The target is the antibiotic biosynthesis monooxygenase of Apibacter muscae.

Target sequence: MVTVIAKITAKKDKINEVEKLLQSLIAPTLMEIGCKQYDLYRNITDNNIFFFHEIWNHKKYLDIHLKTERFLKTTQEITPLLECPIEISLVNKIIN

Starting minibinder sequence: QNDSEEDEESEEEKAEKIKMLTQLQAQLKQKLKILKKMLKGATSPKEKKKLEKMIDKVQMKIFFIQIMLIRLQ

This is the structural model for those sequences.
Amino acid sequence: MVTVIAKITAKKDKINEVEKLLQSLIAPTLMEIGCKQYDLYRNITDNNIFFFHEIWNHKKYLDIHLKTERFLKTTQEITPLLECPIEISLVNKIIN
Amino acid sequence: QNDSEEDEESEEEKAEKIKMLTQLQAQLKQKLKILKKMLKGATSPKEKKKLEKMIDKVQMKIFFIQIMLIRLQ
Repeated sequence: MVTVIAKITAKKDKINEVEKLLQSLIAPTLMEIGCKQYDLYRNITDNNIFFFHEIWNHKKYLDIHLKTERFLKTTQEITPLLECPIEISLVNKIIN
Repeated sequence: QNDSEEDEESEEEKAEKIKMLTQLQAQLKQKLKILKKMLKGATSPKEKKKLEKMIDKVQMKIFFIQIMLIRLQ
């Protein structure tokens, strides 16, 4: 099982446009084989910052997702609207 | 770490690609810092537009390298 946290920082004058593009990924990605979770969040204090919290059954399904035309096209469209490159982290849950 | 016997043949190729991509990404991140500093100092609207376009291209390259590195792991 693979957990992904992605941070997206929109330009301050492009927040709504970025949100629309990110939202367009949710339903199609949830339908992809191996996708267990694909949740989008907005930061409470800095409303131009978004997070995806994703869970994939196996790394191979994440790899397929990252090759989809939809993902690549959306990231091409979104990049000029961002303050910095999307930050993608593969993470492990820390257990007590 | 991936537990696959079939990945052994490509492990050396993967390691070489990871090294190359990591080095390229570091170079692009440094270029991005320079371009952002130049943008802060730019006074001409034409110069600002050129710098913003260059920044967008470099940011896209940094992102694609990140994707390739994730897929190689």

All structures and effects described here come from computation, and none has been measured in an experiment.

Problem: What does M60Q, in the binder's second helix, do to the starting design?

Solution: The modelled interface is about as good as before. M60 rests against target T75, Q76 and T79. Glutamine gives up T75 but hydrogen-bonds to the backbone of Q76, plausibly an even trade. The starting design remains the running best.

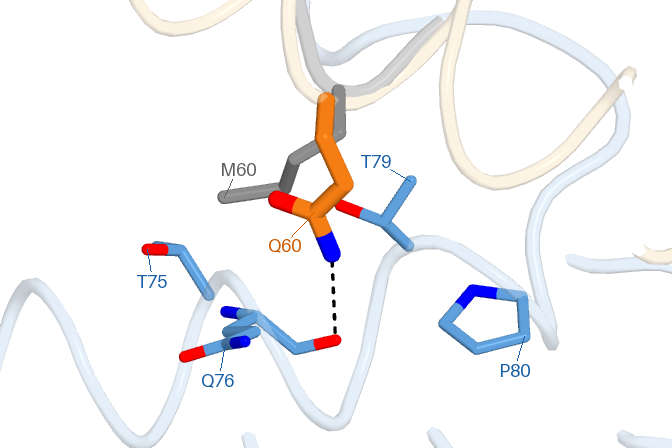
M60Q beside target T75, Q76, T79 and P80, with the old side chain gray, the new one orange and target residues blue. Dashes in these pictures mark polar contacts in a single prediction; the text follows the consensus of the predictions, so the two can differ.

Problem: How does the binder respond to K33R in its first helix?

Solution: Predicted binding hardly changes. Both side chains are positive, and neither keeps in contact with the target. The edit is not kept.

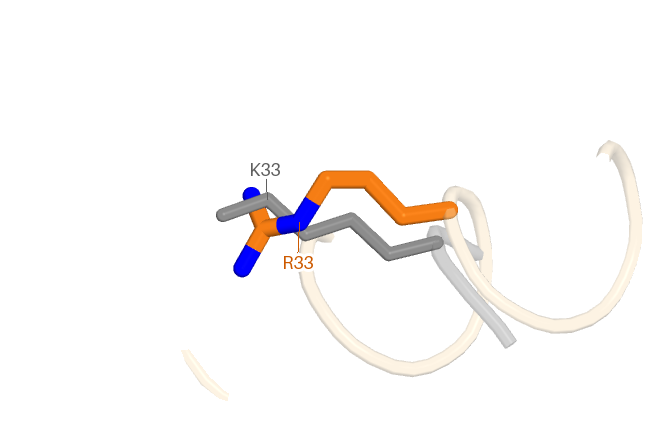
K33R, with no target residue near enough to draw.

Problem: What follows from F63L in the second helix?

Solution: The edit is expected to make little difference. F63 lies against target F71, T75, I86 and I88. Leucine reaches only T75 and I86, and binder Q66 loses its hydrogen bond to the I86 backbone. A smaller hydrophobic group apparently suffices, but F63 stays.

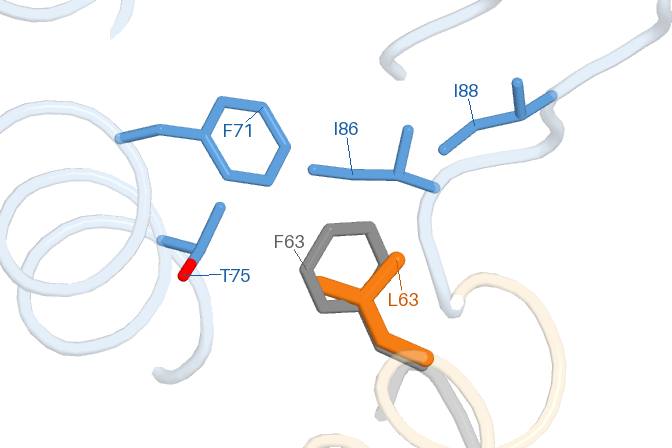
F63L with target F71, T75, I86 and I88.

Problem: This step combines L32A in the first helix with Q66K in the second. How does it fare?

Solution: The modelled interface holds level. Alanine loses L32's contact with target P85. Lysine still touches target I88 but lacks Q66's hydrogen bonds to the backbone of I86 and I88. Binder Q59 trades contact with target C84 for a bond to the E83 backbone, while binder R71 loses its backbone bond to target K59. These losses are surprisingly well tolerated, though neither edit is kept.

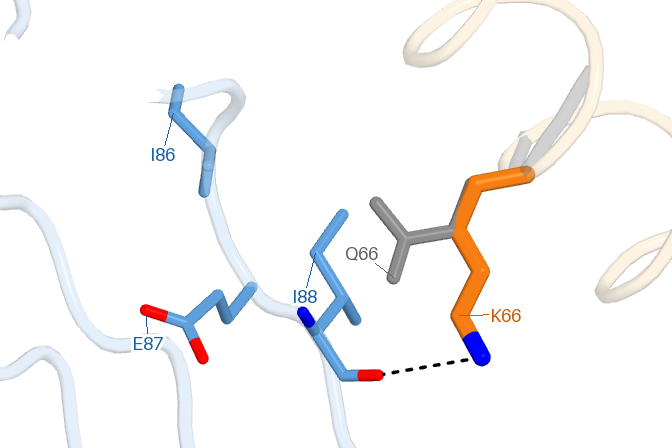
Q66K with target I86, E87 and I88.

Problem: What happens with M60F in the second helix?

Solution: This design is expected to be a stronger binder. Phenylalanine sits against target T75 and Q76, without methionine's T79 contact in this model. Since it gains no partners, its broad, rigid ring may simply cover this helical surface better than flexible methionine or glutamine. M60F enters the running best.

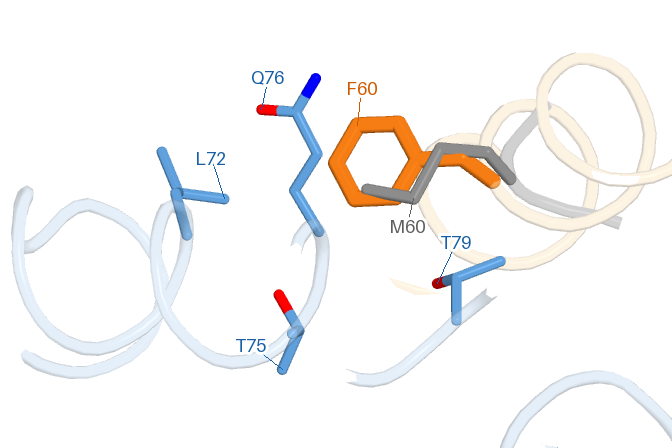
M60F with target L72, T75, Q76 and T79.

Problem: What is the effect of Q25K in the first helix?

Solution: The modelled interface deteriorates. Neither residue has a lasting contact with the target. Yet binder Q59 loses a hydrogen bond to the backbone of target T79, and binder Q66 loses both its packing and its hydrogen bond at target I88. Any effect seems indirect, and the contacts do not reveal its cause. Q25 stays.

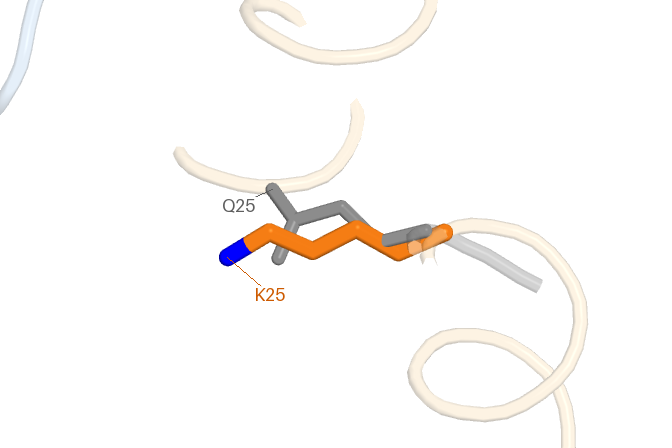
Q25K, with no target residue within drawing range.

Problem: How does R71I, near the end of the second helix, compare with the running best?

Solution: It is expected to help. R71 touches target D63 and K67, placing its positive charge near that of K67. Isoleucine keeps both contacts and adds target L66, although the binder's backbone bond from this position to target K59 disappears. Relief of charge repulsion is a likely reason for the gain. R71I joins M60F in the running best.

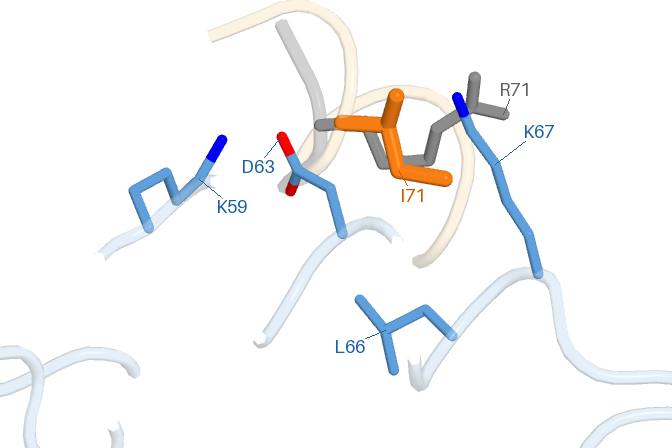
R71I with target K59, D63, L66 and K67.

Problem: What comes of making Q59N and I70K together in the second helix?

Solution: The design is expected to be a much weaker binder. Previously, binder Q59 lay against target C84 and P85, while I70 nestled among target L66, I88 and L90 and bonded through its backbone to target K59. The edited binder cannot be placed reliably, so its contacts are unknown. A charge in that hydrophobic patch could be costly, but the shorter asparagine may also contribute. Both edits are dropped.

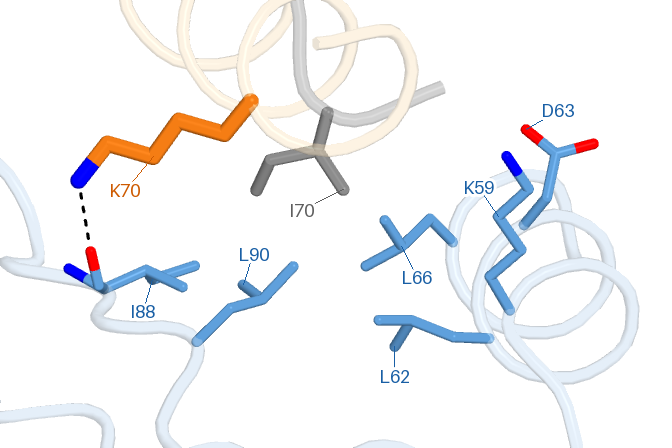
I70K with target K59, L62, D63, L66, I88 and L90.

Problem: Where does pairing I62V with I67W, both in the second helix, lead?

Solution: The modelled interface deteriorates sharply. Valine only grazes target P85, which I62 packed against. Where I67 met target L66 and F71, tryptophan meets V4, L62, L66 and I88. Binder Q66 loses its bond to the target I86 backbone, and binder I70 loses its backbone bond to target K59 and its contact with L66. The bulky ring may displace its neighbours, though the two edits cannot be separated. Neither is kept.

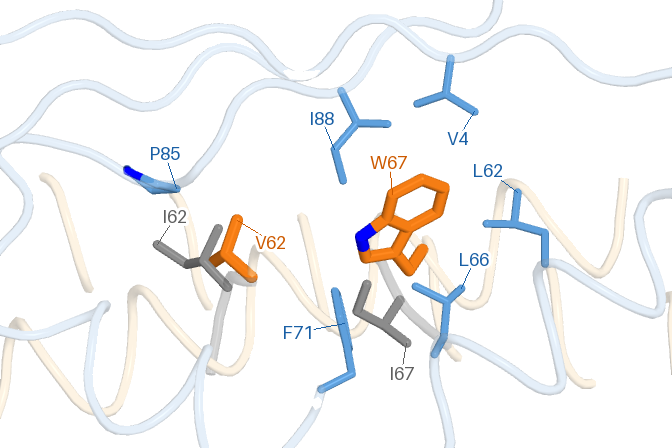
I67W and I62V with target V4, L62, L66, F71, P85 and I88.

Problem: What does Q73N do at the binder's C-terminus?

Solution: No real change in binding is predicted. Both amides merely brush target K59, so shortening the side chain probably has little to disturb. Q73 stays.

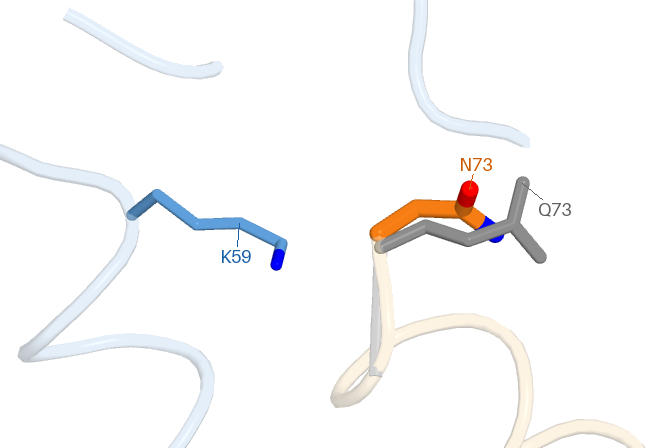
Q73N with target K59.

Problem: And what about Q73E at the same position?

Solution: The modelled interface is essentially unchanged. Glutamate could in principle pair with target K59, but like glutamine it makes only glancing contact. The running best stands.

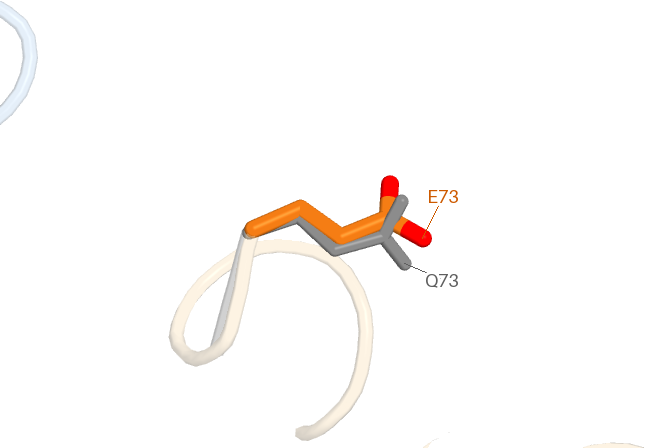
Q73E, with no target residue close enough to show.

Problem: How does I67V in the second helix turn out?

Solution: It is expected neither to help nor to hurt. Valine keeps isoleucine's contact with target L66 and loses the one with F71. The site appears to accept a slightly smaller hydrophobic side chain. I67 is retained.

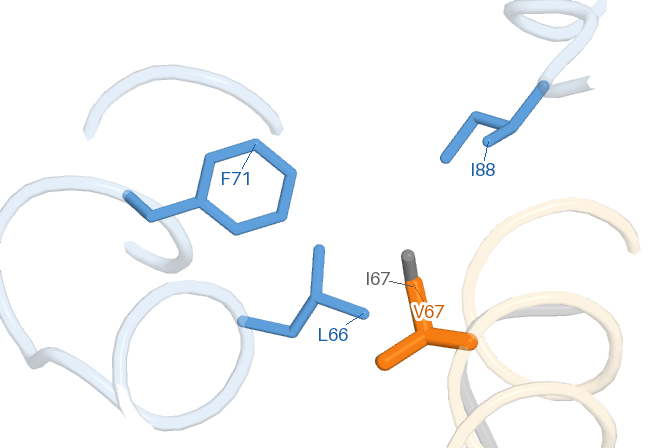
I67V with target L66, F71 and I88.

Problem: What results from I71V in the second helix?

Solution: Predicted binding stays about the same. Valine still touches target D63 and K67 but no longer reaches L66. This supports the inference that removing arginine's charge mattered more than gaining the L66 contact. I71 remains.

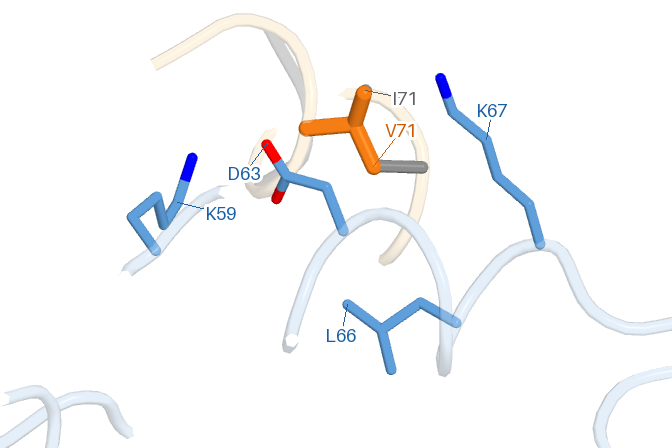
I71V with target K59, D63, L66 and K67.

Problem: How does the C-terminal edit Q73W affect the design?

Solution: The modelled interface comes out about even. Unlike glutamine, tryptophan settles against target K59 and L90, and binder I71 gains a backbone bond to that lysine. However, binder Q66 loses its bonds to the target I86 and I88 backbone and its packing on I88. Gains and losses may cancel, and the edit is set aside.

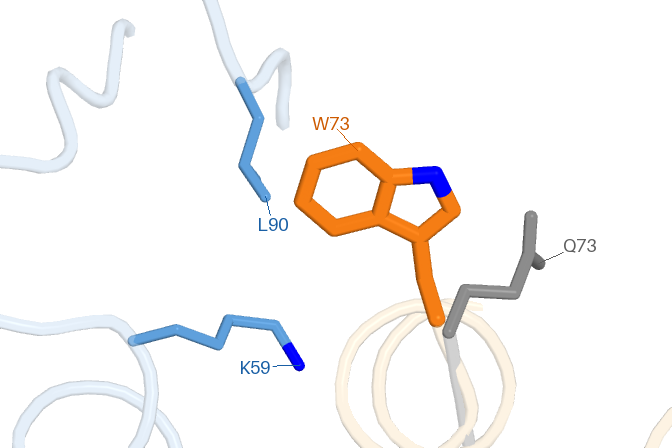
Q73W with target K59 and L90.

Problem: This step joins D3F, in the N-terminal loop, with D56T in the second helix. What is the outcome?

Solution: The modelled interface improves. Binder position 3 has no persistent target contact before or after, and T56 rests on target P80 just as D56 did, so the contacts do not explain the gain. Uncharged threonine may suit the nonpolar proline ring, but neither edit can be credited alone. Both enter the running best.

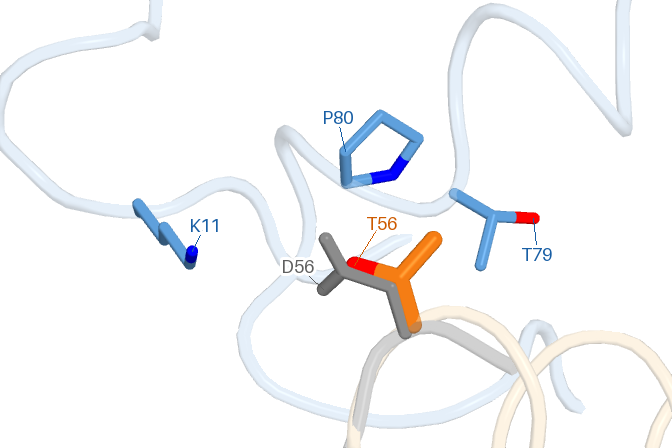
D56T with target K11, T79 and P80.

Problem: What do K36M in the first helix and F64H in the second do together?

Solution: The pair is expected to hurt. K36 hydrogen-bonds to the backbone of target E83, which methionine can only skim. F64 leans on target L72, a contact the more polar histidine does not sustain. Binder Q59 also loses its bond to the target T79 backbone and its contact with C84. Either edit could be responsible, and both are dropped.

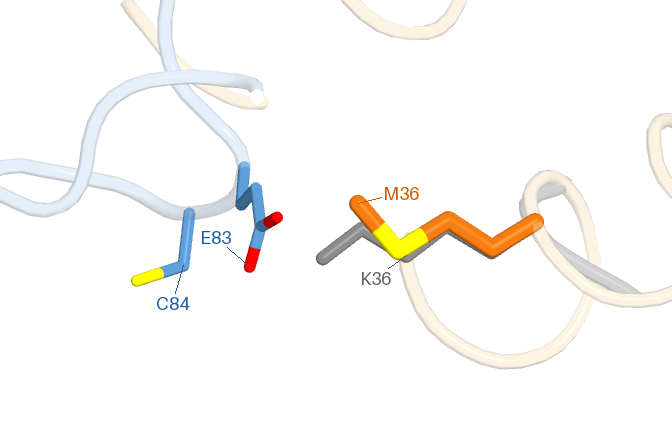
K36M with target E83 and C84.

The overall best design carries D3F, D56T, M60F and R71I. It is expected to be a much stronger binder than the starting design, and its interface is predicted with confidence.

Final sequence: QNFSEEDEESEEEKAEKIKMLTQLQAQLKQKLKILKKMLKGATSPKEKKKLEKMITKVQFKIFFIQIMLIILQ

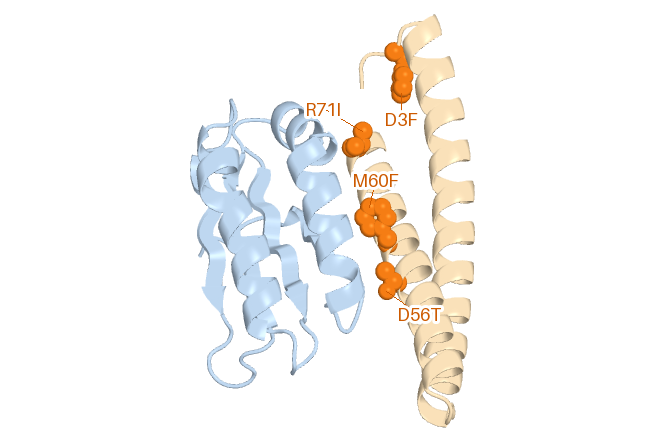
The final complex, with the target pale blue, the binder pale orange and side chains that differ from the start as orange spheres.

For this target, the predictions favor a binder helix with a largely hydrophobic face. They favor an aromatic ring at binder position 60, against target T75 and Q76, and an uncharged, branched side chain at 71, beside target D63 and K67. Between these, binder F63, F64, I67 and I70 cover target L66, F71, L72, I86, I88 and L90, with leucine tolerated at 63 and valine at 67.

Around the target's P80 to P85 stretch, the favored design places T56 on P80, with the caveat that it was tested only alongside F3, and L32 and I62 on P85. Binder K36 and Q59 donate hydrogen bonds to the target backbone at E83 and T79. Binder Q66 bonds to the backbone at I86 and I88 but appears replaceable, and the edits tried at 33 and 73 offer no advantage.

The predictions argue against arginine at binder position 71, next to target K67, and against Q25K, despite its lack of direct contact. They also disfavor three pairs whose members were never tested alone: Q59N with I70K, I62V with I67W, and K36M with F64H. The cautious reading is to preserve the hydrogen-bond donors at 36 and 59 and to keep charge, added polarity and excess bulk out of the hydrophobic contacts from 62 to 70.